The target was YfiT, a metal-dependent hydrolase, with this sequence: MLKNQFPIGKFQKPDRYSVEDLNTWIDAIEELPDILTTLTTNASAEERHAIYREGSFDVQTLIHHIADSHMHGFIRTKQTLTEDHPFVTSFLQDAWAEAPDNQAPLEYSLELIDGMHKRWAILLRDLPIEAFDRTFYHPEEGEGRLADLVAKMAWHGNHHLEHIKLALKEIEES

The starting design was a 69-residue helical minibinder: GFTFEELLAEPLKDPEKKRGLASLRPQDQESGKRFLNTLEDPEERRAKAREFAESAVKRLRSQEARRAR

In silico complex, binder last:
């Protein structure tokens, strides 16, 4: 069912944004690591391999995928702040999820996400408002603003957080 | 699939766009080439090729303006 695939809807690029929008997105980025850790650090082997729909990533893969995806987001944030209209790189998320390190304990990615998101939030909160209008170019998605990237990463974290909750709920109900 | 030169044939006629495209890192050129080759509609492909070239010029001009400071 599409509801399990997009539990909070598909991402929509903001047209206009406020300081309050930015604060909401940055708060989501900052808060995500503790929420993920609380949900997953004591998960059983069965829970770590639970899925939220047929053919989906399991809980462990979702944690690693968040780490992988958000490394790109963090790098793009810094590129956009330090370069003029940088061309950012896409990545092949399924191929990354199939690499041998996907078998590693999810705790390694929880640690990566925690450190990365703490630095990310510090960086974003220190910016003058006009910095969020700085642009980058994604060959597939076109031009984006830093604000667009921040909004997308906040959504992406919450999107997969809901997948993890769904997967854990399925185990409780089976 | 089309080569980079084939995909960007029209923009490459403009000296400024040619310079902008040449200034891109090889991986950025390759990423653009891969994306443009996914577009089956020739009109859409040409429009996206122009957008790609314009972004390359924007990037180069910004770098040059900063160095001139």
């Amino acid at each position: 069912m599409l509801k399990n695939q997009f539990p909070i809807g598909k991402f929509q690029k903001p047209d206009r944004y406020s300081v309050e929008d930015l604060n909401t997105w940055i708060d989501a980025i900052e808060e995500l690591p503790d929420i993920l850790t609380t949900l997953t650090t004591n998960a059983s082997a069965e829970e770590r391999h639970a899925i939220y729909r047929e053919g989906s990533f399991d809980v462990q893969t979702l944690i690693h995928h968040i780490a992988d995806s958000h490394m790109h987001g963090f790098i793009r944030t810094k590129q956009t702040l330090t370069e003029d209209h940088p061309f950012v790189t896409s990545f092949l998320q399924d191929a990354w999820a199939e690499a041998p390190d996907n078998q590693a304990p999810l705790e390694y990615s929880l640690e990566l996400i925690d450190g990365m998101h703490k630095r990310w939030a510090i960086l974003l909160r220190d910016l003058p408002i006009e910095a969020f209008d700085r642009t980058f170019y994604h060959p597939e998605e076109g031009e984006g603003r830093l604000a667009d990237l921040v909004a997308k990463m906040a959504w992406h974290g919450n999107h997969h957080l809901e997948h993890i909750k769904l997967a854990l709920k399925e185990i409780e109900e089976s | 699939g089309f080569t980079f030169e084939e995909l960007l044939a029209e923009p490459l006629k403009d000296p400024e766009k040619k310079r902008g495209l040449a200034s891109l890192r090889p991986q950025d050129q390759e990423s653009g080439k891969r994306f443009l080759n996914t577009l089956e509609d020739p009109e859409e492909r040409r429009a996206k090729a122009r957008e790609f070239a314009e972004s390359a010029v924007k990037r180069l001009r910004s770098q040059e303006a900063r160095r001139a400071r």

The site on YfiT consisted mostly of loops and strands. One stretch supplied Asp84, His85 and Phe87, and another supplied Tyr137, Pro139, Glu140 and Glu143. The binder met them with a loop and its third and fourth helices, gathering side chains around the target's Phe87. All structures and binding outcomes described here were predicted by computer, and none was measured. Each mutant was compared with its parent, the best design up to that point.

The first mutant combined Leu24→Tyr and Phe52→Val. The binder's loop residue Leu24 had rested on target Phe87, while Phe52, in helix 4, lay against target Phe87 and Tyr137. Computed binding went down, and no reliable placement on YfiT emerged. Tyrosine may have been too bulky, or valine too small to span the aromatic rings, but their effects could not be separated.

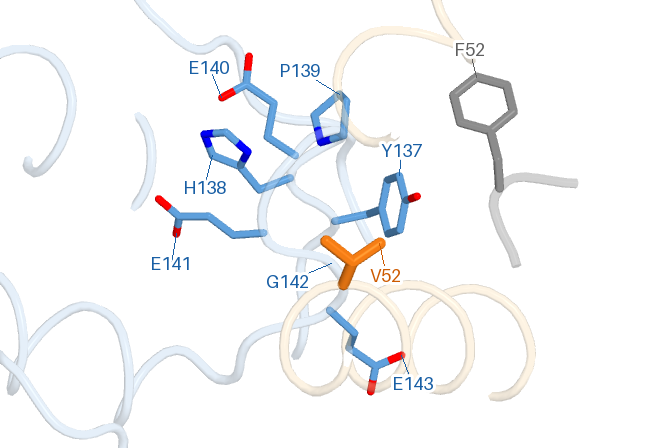
Phe52→Val overlaid on the parent's pose near target Tyr137 and Pro139, with the old side chain gray, the new one orange and target residues blue. Throughout, dashed lines are the polar contacts of just the one model drawn; the text goes by what most predictions agree on, which may be fewer bonds.

Ala56→Leu and Ser62→Tyr both enlarged residues of helix 4, where Ala56 had grazed target Phe87 and Ser62 had touched target Asp84. The pair was predicted to be deleterious. The binding geometry became uncertain, perhaps because one or both larger side chains crowded the target loop.

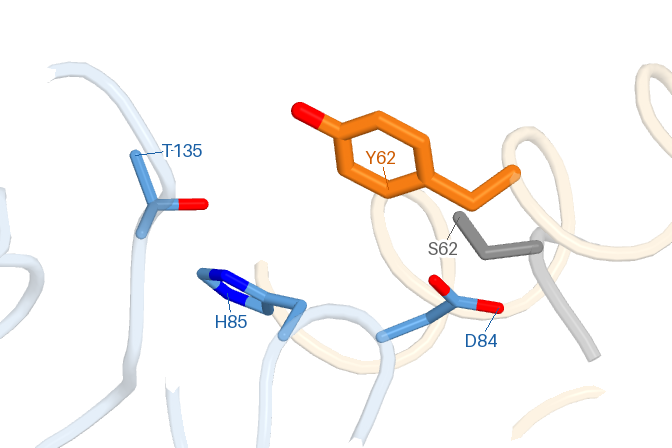
Ser62→Tyr beside target Asp84, His85 and Thr135.

Gly20→Ala in helix 2 came with Glu54→Ala in helix 4. Neither original residue had persistent contact with YfiT. This mutant was expected to be a stronger binder and became the parent. The alanines made no lasting contacts either, and binder Glu51 stopped leaning on target Tyr137, so the interface did not explain the gain. Alanine favors helices and may have steadied the fold.

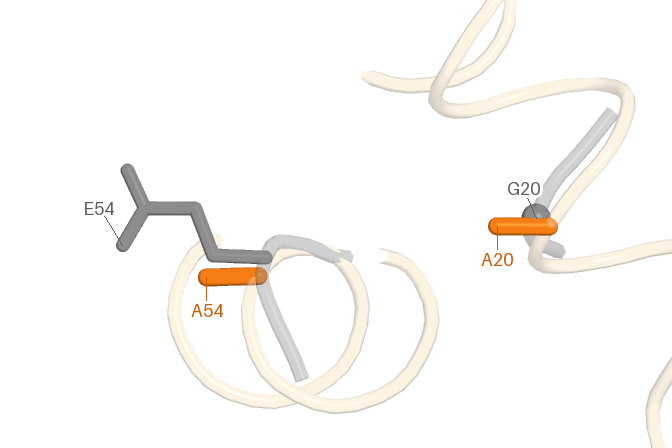
Gly20→Ala and Glu54→Ala, with no target residue near enough to show.

Leu24→Ser changed the loop leucine that lay against target Phe87. Computed binding fell sharply, leaving no dependable model of the complex. A small, polar serine probably could not cover the phenyl ring as leucine had.

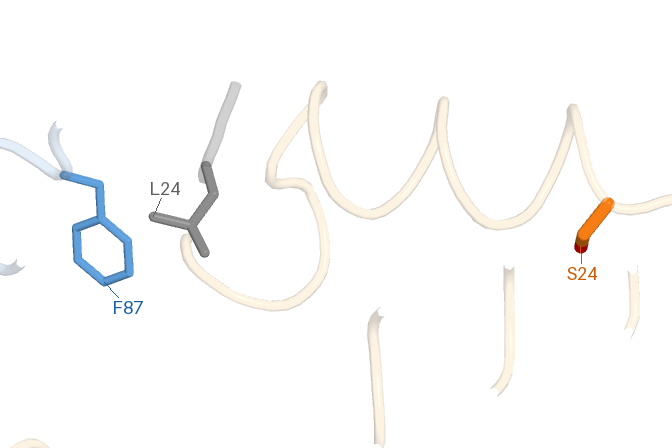
Leu24→Ser overlaid on the parent's pose beside target Phe87.

Ser31→Val was paired with Arg66→Val. Ser31, in helix 3, had only brushed target Pro139, whereas Arg66, in helix 4, had lain against target Asp84 and formed a salt bridge with it. The replacements were computed to be strongly unfavorable, and the binder had no well-defined position. Losing the charge pair was a plausible cause, although Val31 could also have contributed.

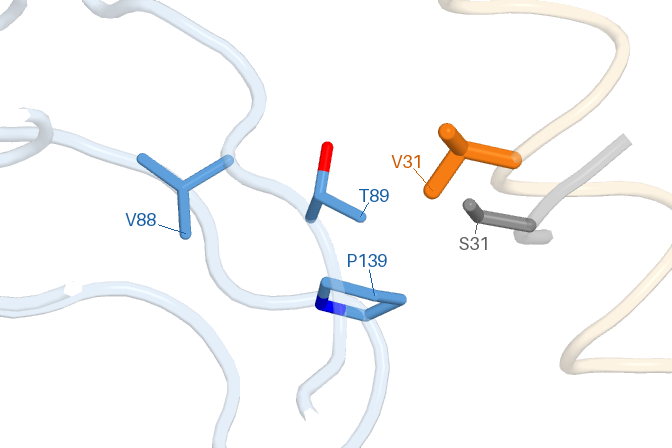
Ser31→Val near target Val88, Thr89 and Pro139.

Arg59→Asn shortened a helix 4 side chain that had stretched along target His85 and Phe87. The mutant was expected to be a weaker binder and could not be placed with confidence. Arginine offers a long chain and a flat, charged tip for packing against rings, and asparagine likely fell short of replacing them.

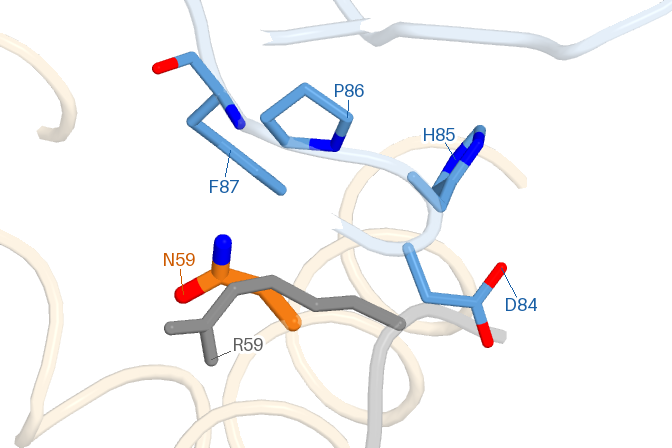
Arg59→Asn beside target Asp84, His85, Pro86 and Phe87.

Leu24→Asp put a carboxylate where the binder's leucine had met target Phe87. It was predicted to destabilize the complex greatly, and no convincing arrangement was found. Together with the serine result, this suggested that the position depended on nonpolar contact.

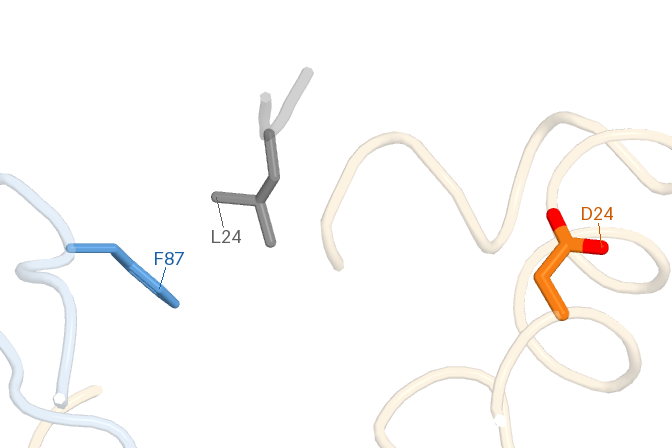
Leu24→Asp overlaid on the parent's pose next to target Phe87.

Leu8→Phe in helix 1 and Glu40→Pro in a loop altered binder residues with no regular target partner. Computed binding went up, and both were carried forward. Neither new residue engaged YfiT, but binder Glu51 regained its packing on target Tyr137 and hydrogen-bonded to it, while binder Gln63 lost contact with target Asp84. Better internal packing or a stiffer loop might have adjusted how the helices sat.

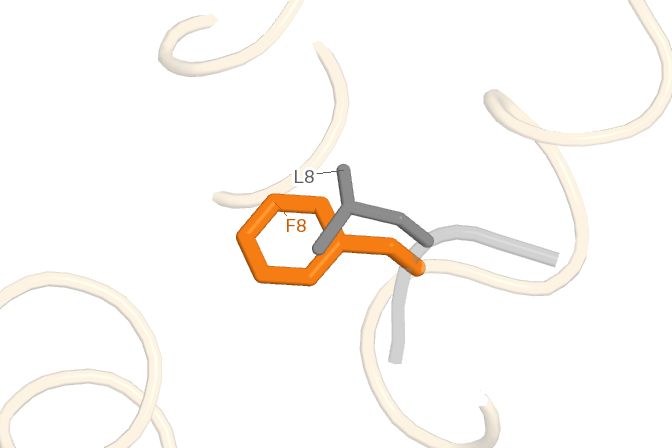
Leu8→Phe, with no target residue within drawing distance.

Ser31→Glu lengthened a helix 3 residue that, in this parent, rested on target Pro139. The replacement was predicted to be beneficial and was kept. Glu31 traded that contact for hydrogen bonds to the backbone and side chain of target Ser90. Binder Arg34 also gained a hydrogen bond to Ser90 and a salt bridge with target Glu140. Glutamate apparently reached a polar patch that serine could not, and its charge may have oriented Arg34, about one helical turn away.

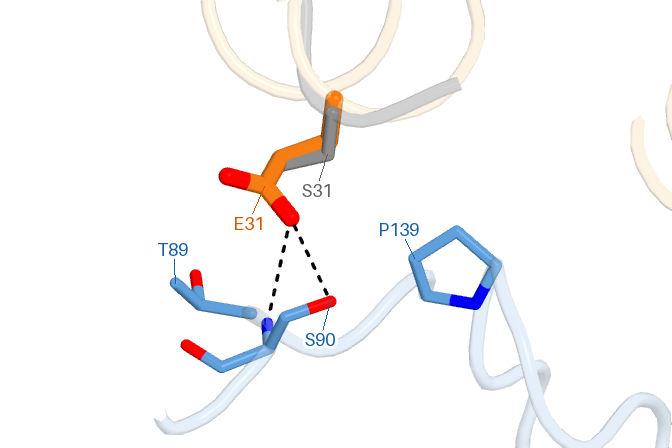
Ser31→Glu with target Thr89, Ser90 and Pro139.

Phe52→Trp and Ala56→Gly were made together in helix 4. Phe52 had sat against target Phe87 and Tyr137, with Ala56 just reaching Phe87. The combination was computed to be unfavorable. Trp52 kept the aromatic contacts, touched target Pro139 and hydrogen-bonded to its backbone, and binder Lys48 bonded to the backbone of target Glu140. However, binder Phe35 came off Pro139, and binder Ser55 lost its hydrogen bond to target His85. The larger ring may have displaced its neighbors, or glycine may have loosened the helix.

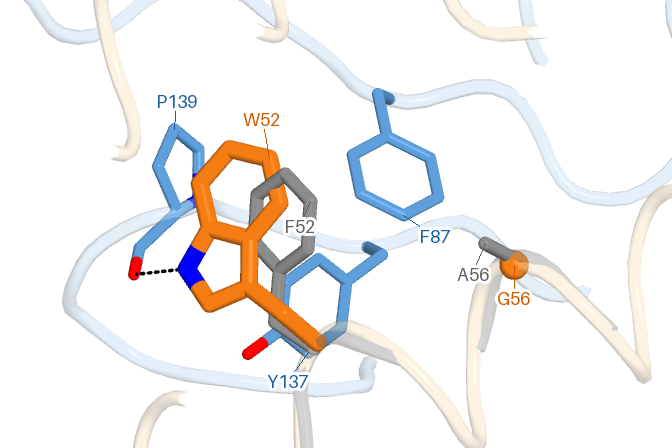
Phe52→Trp and Ala56→Gly against target Phe87, Tyr137 and Pro139.

Glu31→Gln came with Lys58→Arg. Glu31 had hydrogen-bonded to target Ser90, and Lys58, in helix 4, had touched target His85 and paired with target Glu143. Computed binding dropped. Gln31 still bonded to Ser90 and also reached target Val88, Thr89 and Pro139, while Arg58 kept lysine's partners and added target Thr135. Yet binder Arg34 lost its links to Ser90 and Glu140. That fitted the idea that a negative charge at position 31 held Arg34 in place, though neither replacement was tested alone.

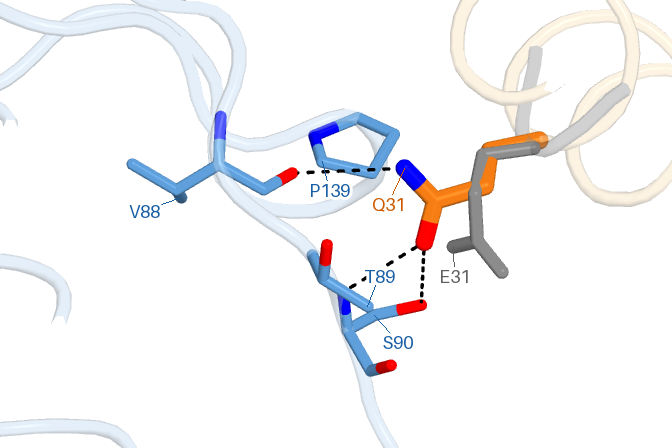
Glu31→Gln among target Val88, Thr89, Ser90 and Pro139.

Arg59→Glu reversed the charge of the binder residue lying across target His85 and Phe87. This mutant was expected to be a much weaker binder, and its orientation on YfiT was unresolved. Besides offering less packing surface, glutamate may have been repelled by the target's nearby Glu83 and Asp84.

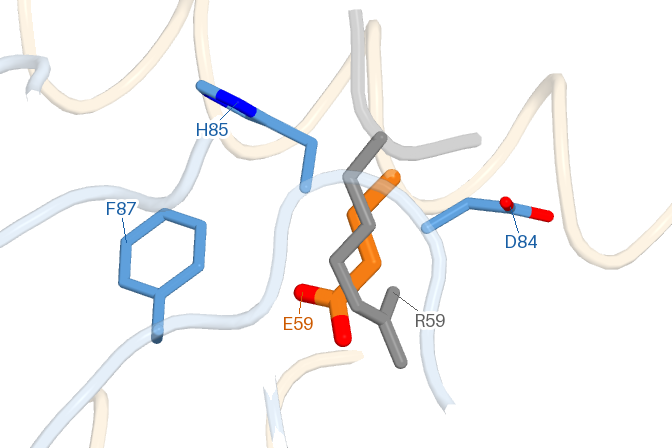
Arg59→Glu near target Asp84, His85 and Phe87.

Arg59→Tyr changed the same arginine, this time alongside Gln63→Lys, at a helix 4 position that was again touching target Asp84. The pair was predicted to destabilize the complex. Tyr59 retained the His85 and Phe87 contacts, added target Pro86 and hydrogen-bonded to target Glu83, whereas Lys63 had no consistent partner. Binder Glu31 also met target Pro139, and binder Ser62 bonded to the backbone of Asp84. These added contacts left the decline unexplained, and either replacement could have caused it.

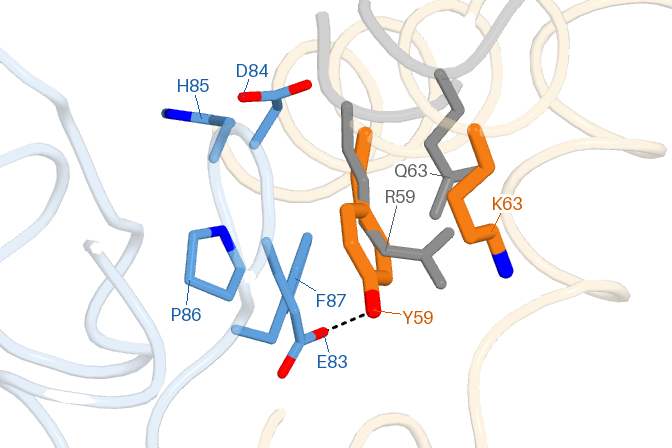
Arg59→Tyr and Gln63→Lys along the target loop from Glu83 to Phe87.

Phe52→Asp exchanged the binder ring adjoining target Phe87 and Tyr137 for a short acid. It was predicted to be severely deleterious, with no trustworthy bound structure. The likely cost was twofold: aromatic packing was removed, and a charge that prefers water was set against a largely nonpolar surface.

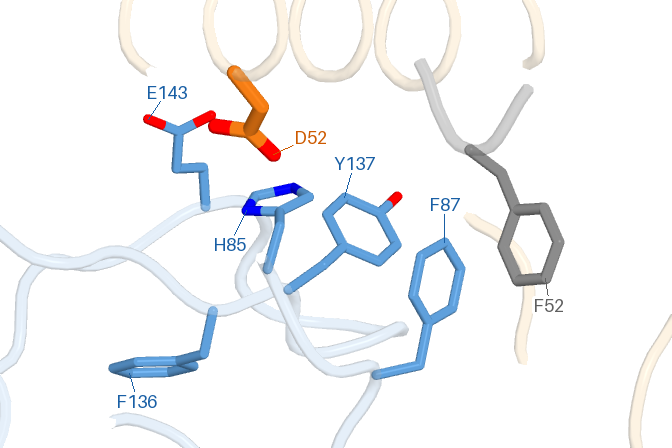
Phe52→Asp overlaid on the parent's pose near target His85, Phe87 and Tyr137.

Ser55→Thr added a methyl group to a helix 4 residue that had hydrogen-bonded to target His85 while nestling against target Phe87 and Tyr137. Computed binding decreased. Thr55 kept the packing but lost the hydrogen bond, and binder Arg59 slipped off His85, although binder Ser62 gained a bond to target Asp84. The space was probably too tight for a branched side chain to aim its hydroxyl as serine had.

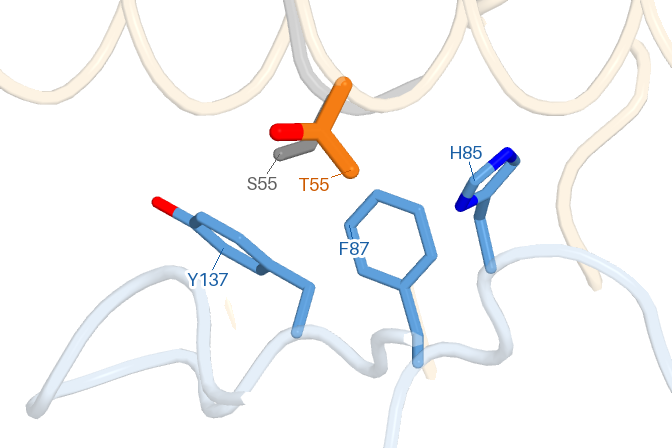
Ser55→Thr beside target His85, Phe87 and Tyr137.

Glu31→Asp and Phe35→Pro both fell in helix 3, where Glu31 had bonded to target Ser90 and Phe35 had covered target Pro139 and Glu140. Together they were computed to be highly unfavorable, and the binder found no clear seat. Proline may have distorted the helix while removing a broad contact, and aspartate may have been too short to reach Ser90.

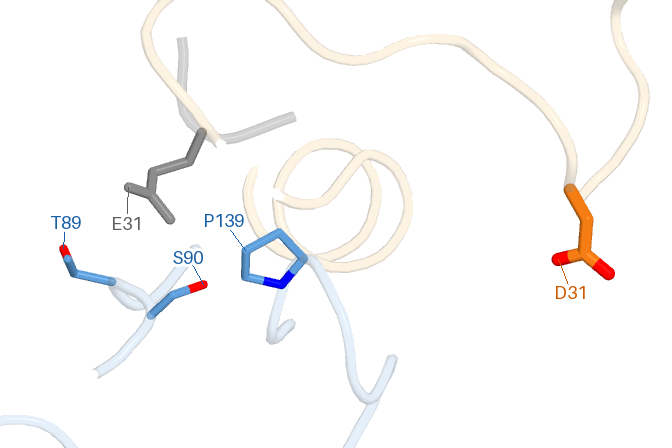
Glu31→Asp overlaid on the parent's pose near target Thr89, Ser90 and Pro139.

Lys33→Val altered a helix 3 residue without sustained target contact. It was predicted to stabilize the complex, and this mutant became the parent. Val33 did not engage YfiT either, but binder Lys48 gained a hydrogen bond to the backbone of target Glu140. The benefit was presumably indirect, perhaps a shift in how the binder's helices packed.

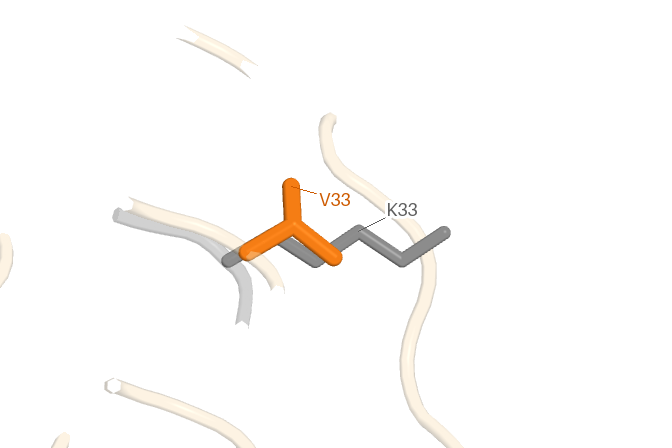
Lys33→Val, with no target residue close enough to appear.

Arg59→Val put a short, branched residue where the binder's arginine had contacted target His85 and Phe87. Computed binding went down steeply. Val59 still touched both rings, and binder Ser62 gained a hydrogen bond to target Asp84. However, the binder lost its hydrogen bonds from Lys48 to Glu140 and from Glu51 to Tyr137, along with Gln63's contact with Asp84. Across the mutants at this position, simply touching the rings seemed insufficient, and arginine's length and positive charge beside an acidic loop may both have mattered.

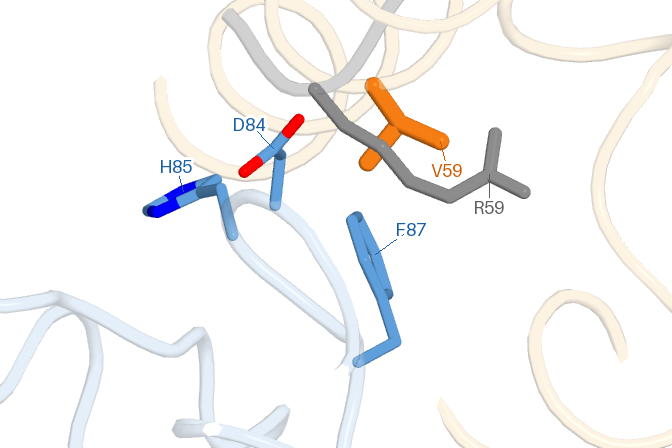
Arg59→Val next to target Asp84, His85 and Phe87.

The best design overall was the Lys33→Val mutant, which also carried Leu8→Phe, Gly20→Ala, Ser31→Glu, Glu40→Pro and Glu54→Ala. It was expected to be a far stronger binder than the starting design, and its interface was modelled with confidence. Its sequence was: GFTFEELFAEPLKDPEKKRALASLRPQDQEEGVRFLNTLPDPEERRAKAREFAASAVKRLRSQEARRAR

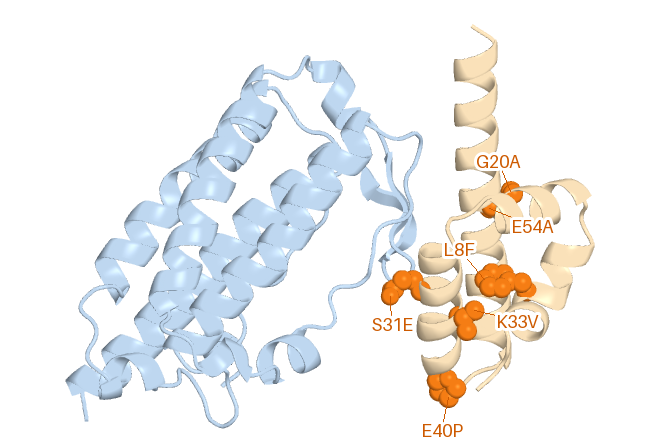
The whole final complex, with the target pale blue, the binder pale orange and side chains that differ from the start shown as orange spheres.

For this site, the predictions favored a binder that enclosed target Phe87 and Tyr137 with a nonpolar Leu24, an aromatic Phe52 and a small Ser55 able to hydrogen-bond to target His85, with a long, positive Arg59 alongside. Around that center, the favored design set Phe35 on target Pro139 and Glu140, directed Glu31 and Arg34 toward target Ser90, and hydrogen-bonded Glu51 to Tyr137 and Lys48 to the Glu140 backbone. Its Arg25, Lys58 and Arg66 answered the target's acidic Glu83, Glu143 and Asp84, respectively. Several replacements outside the interface were also favored, possibly because they supported the fold. The predictions disfavored small polar or acidic residues at binder position 24, an acid at 52, branching at 55 and every tested mutant lacking Arg59. With less certainty, since the replacements came in pairs, they also argued against proline within helix 3, extra bulk at 56 and 62, and giving up the charges at 31 and 66.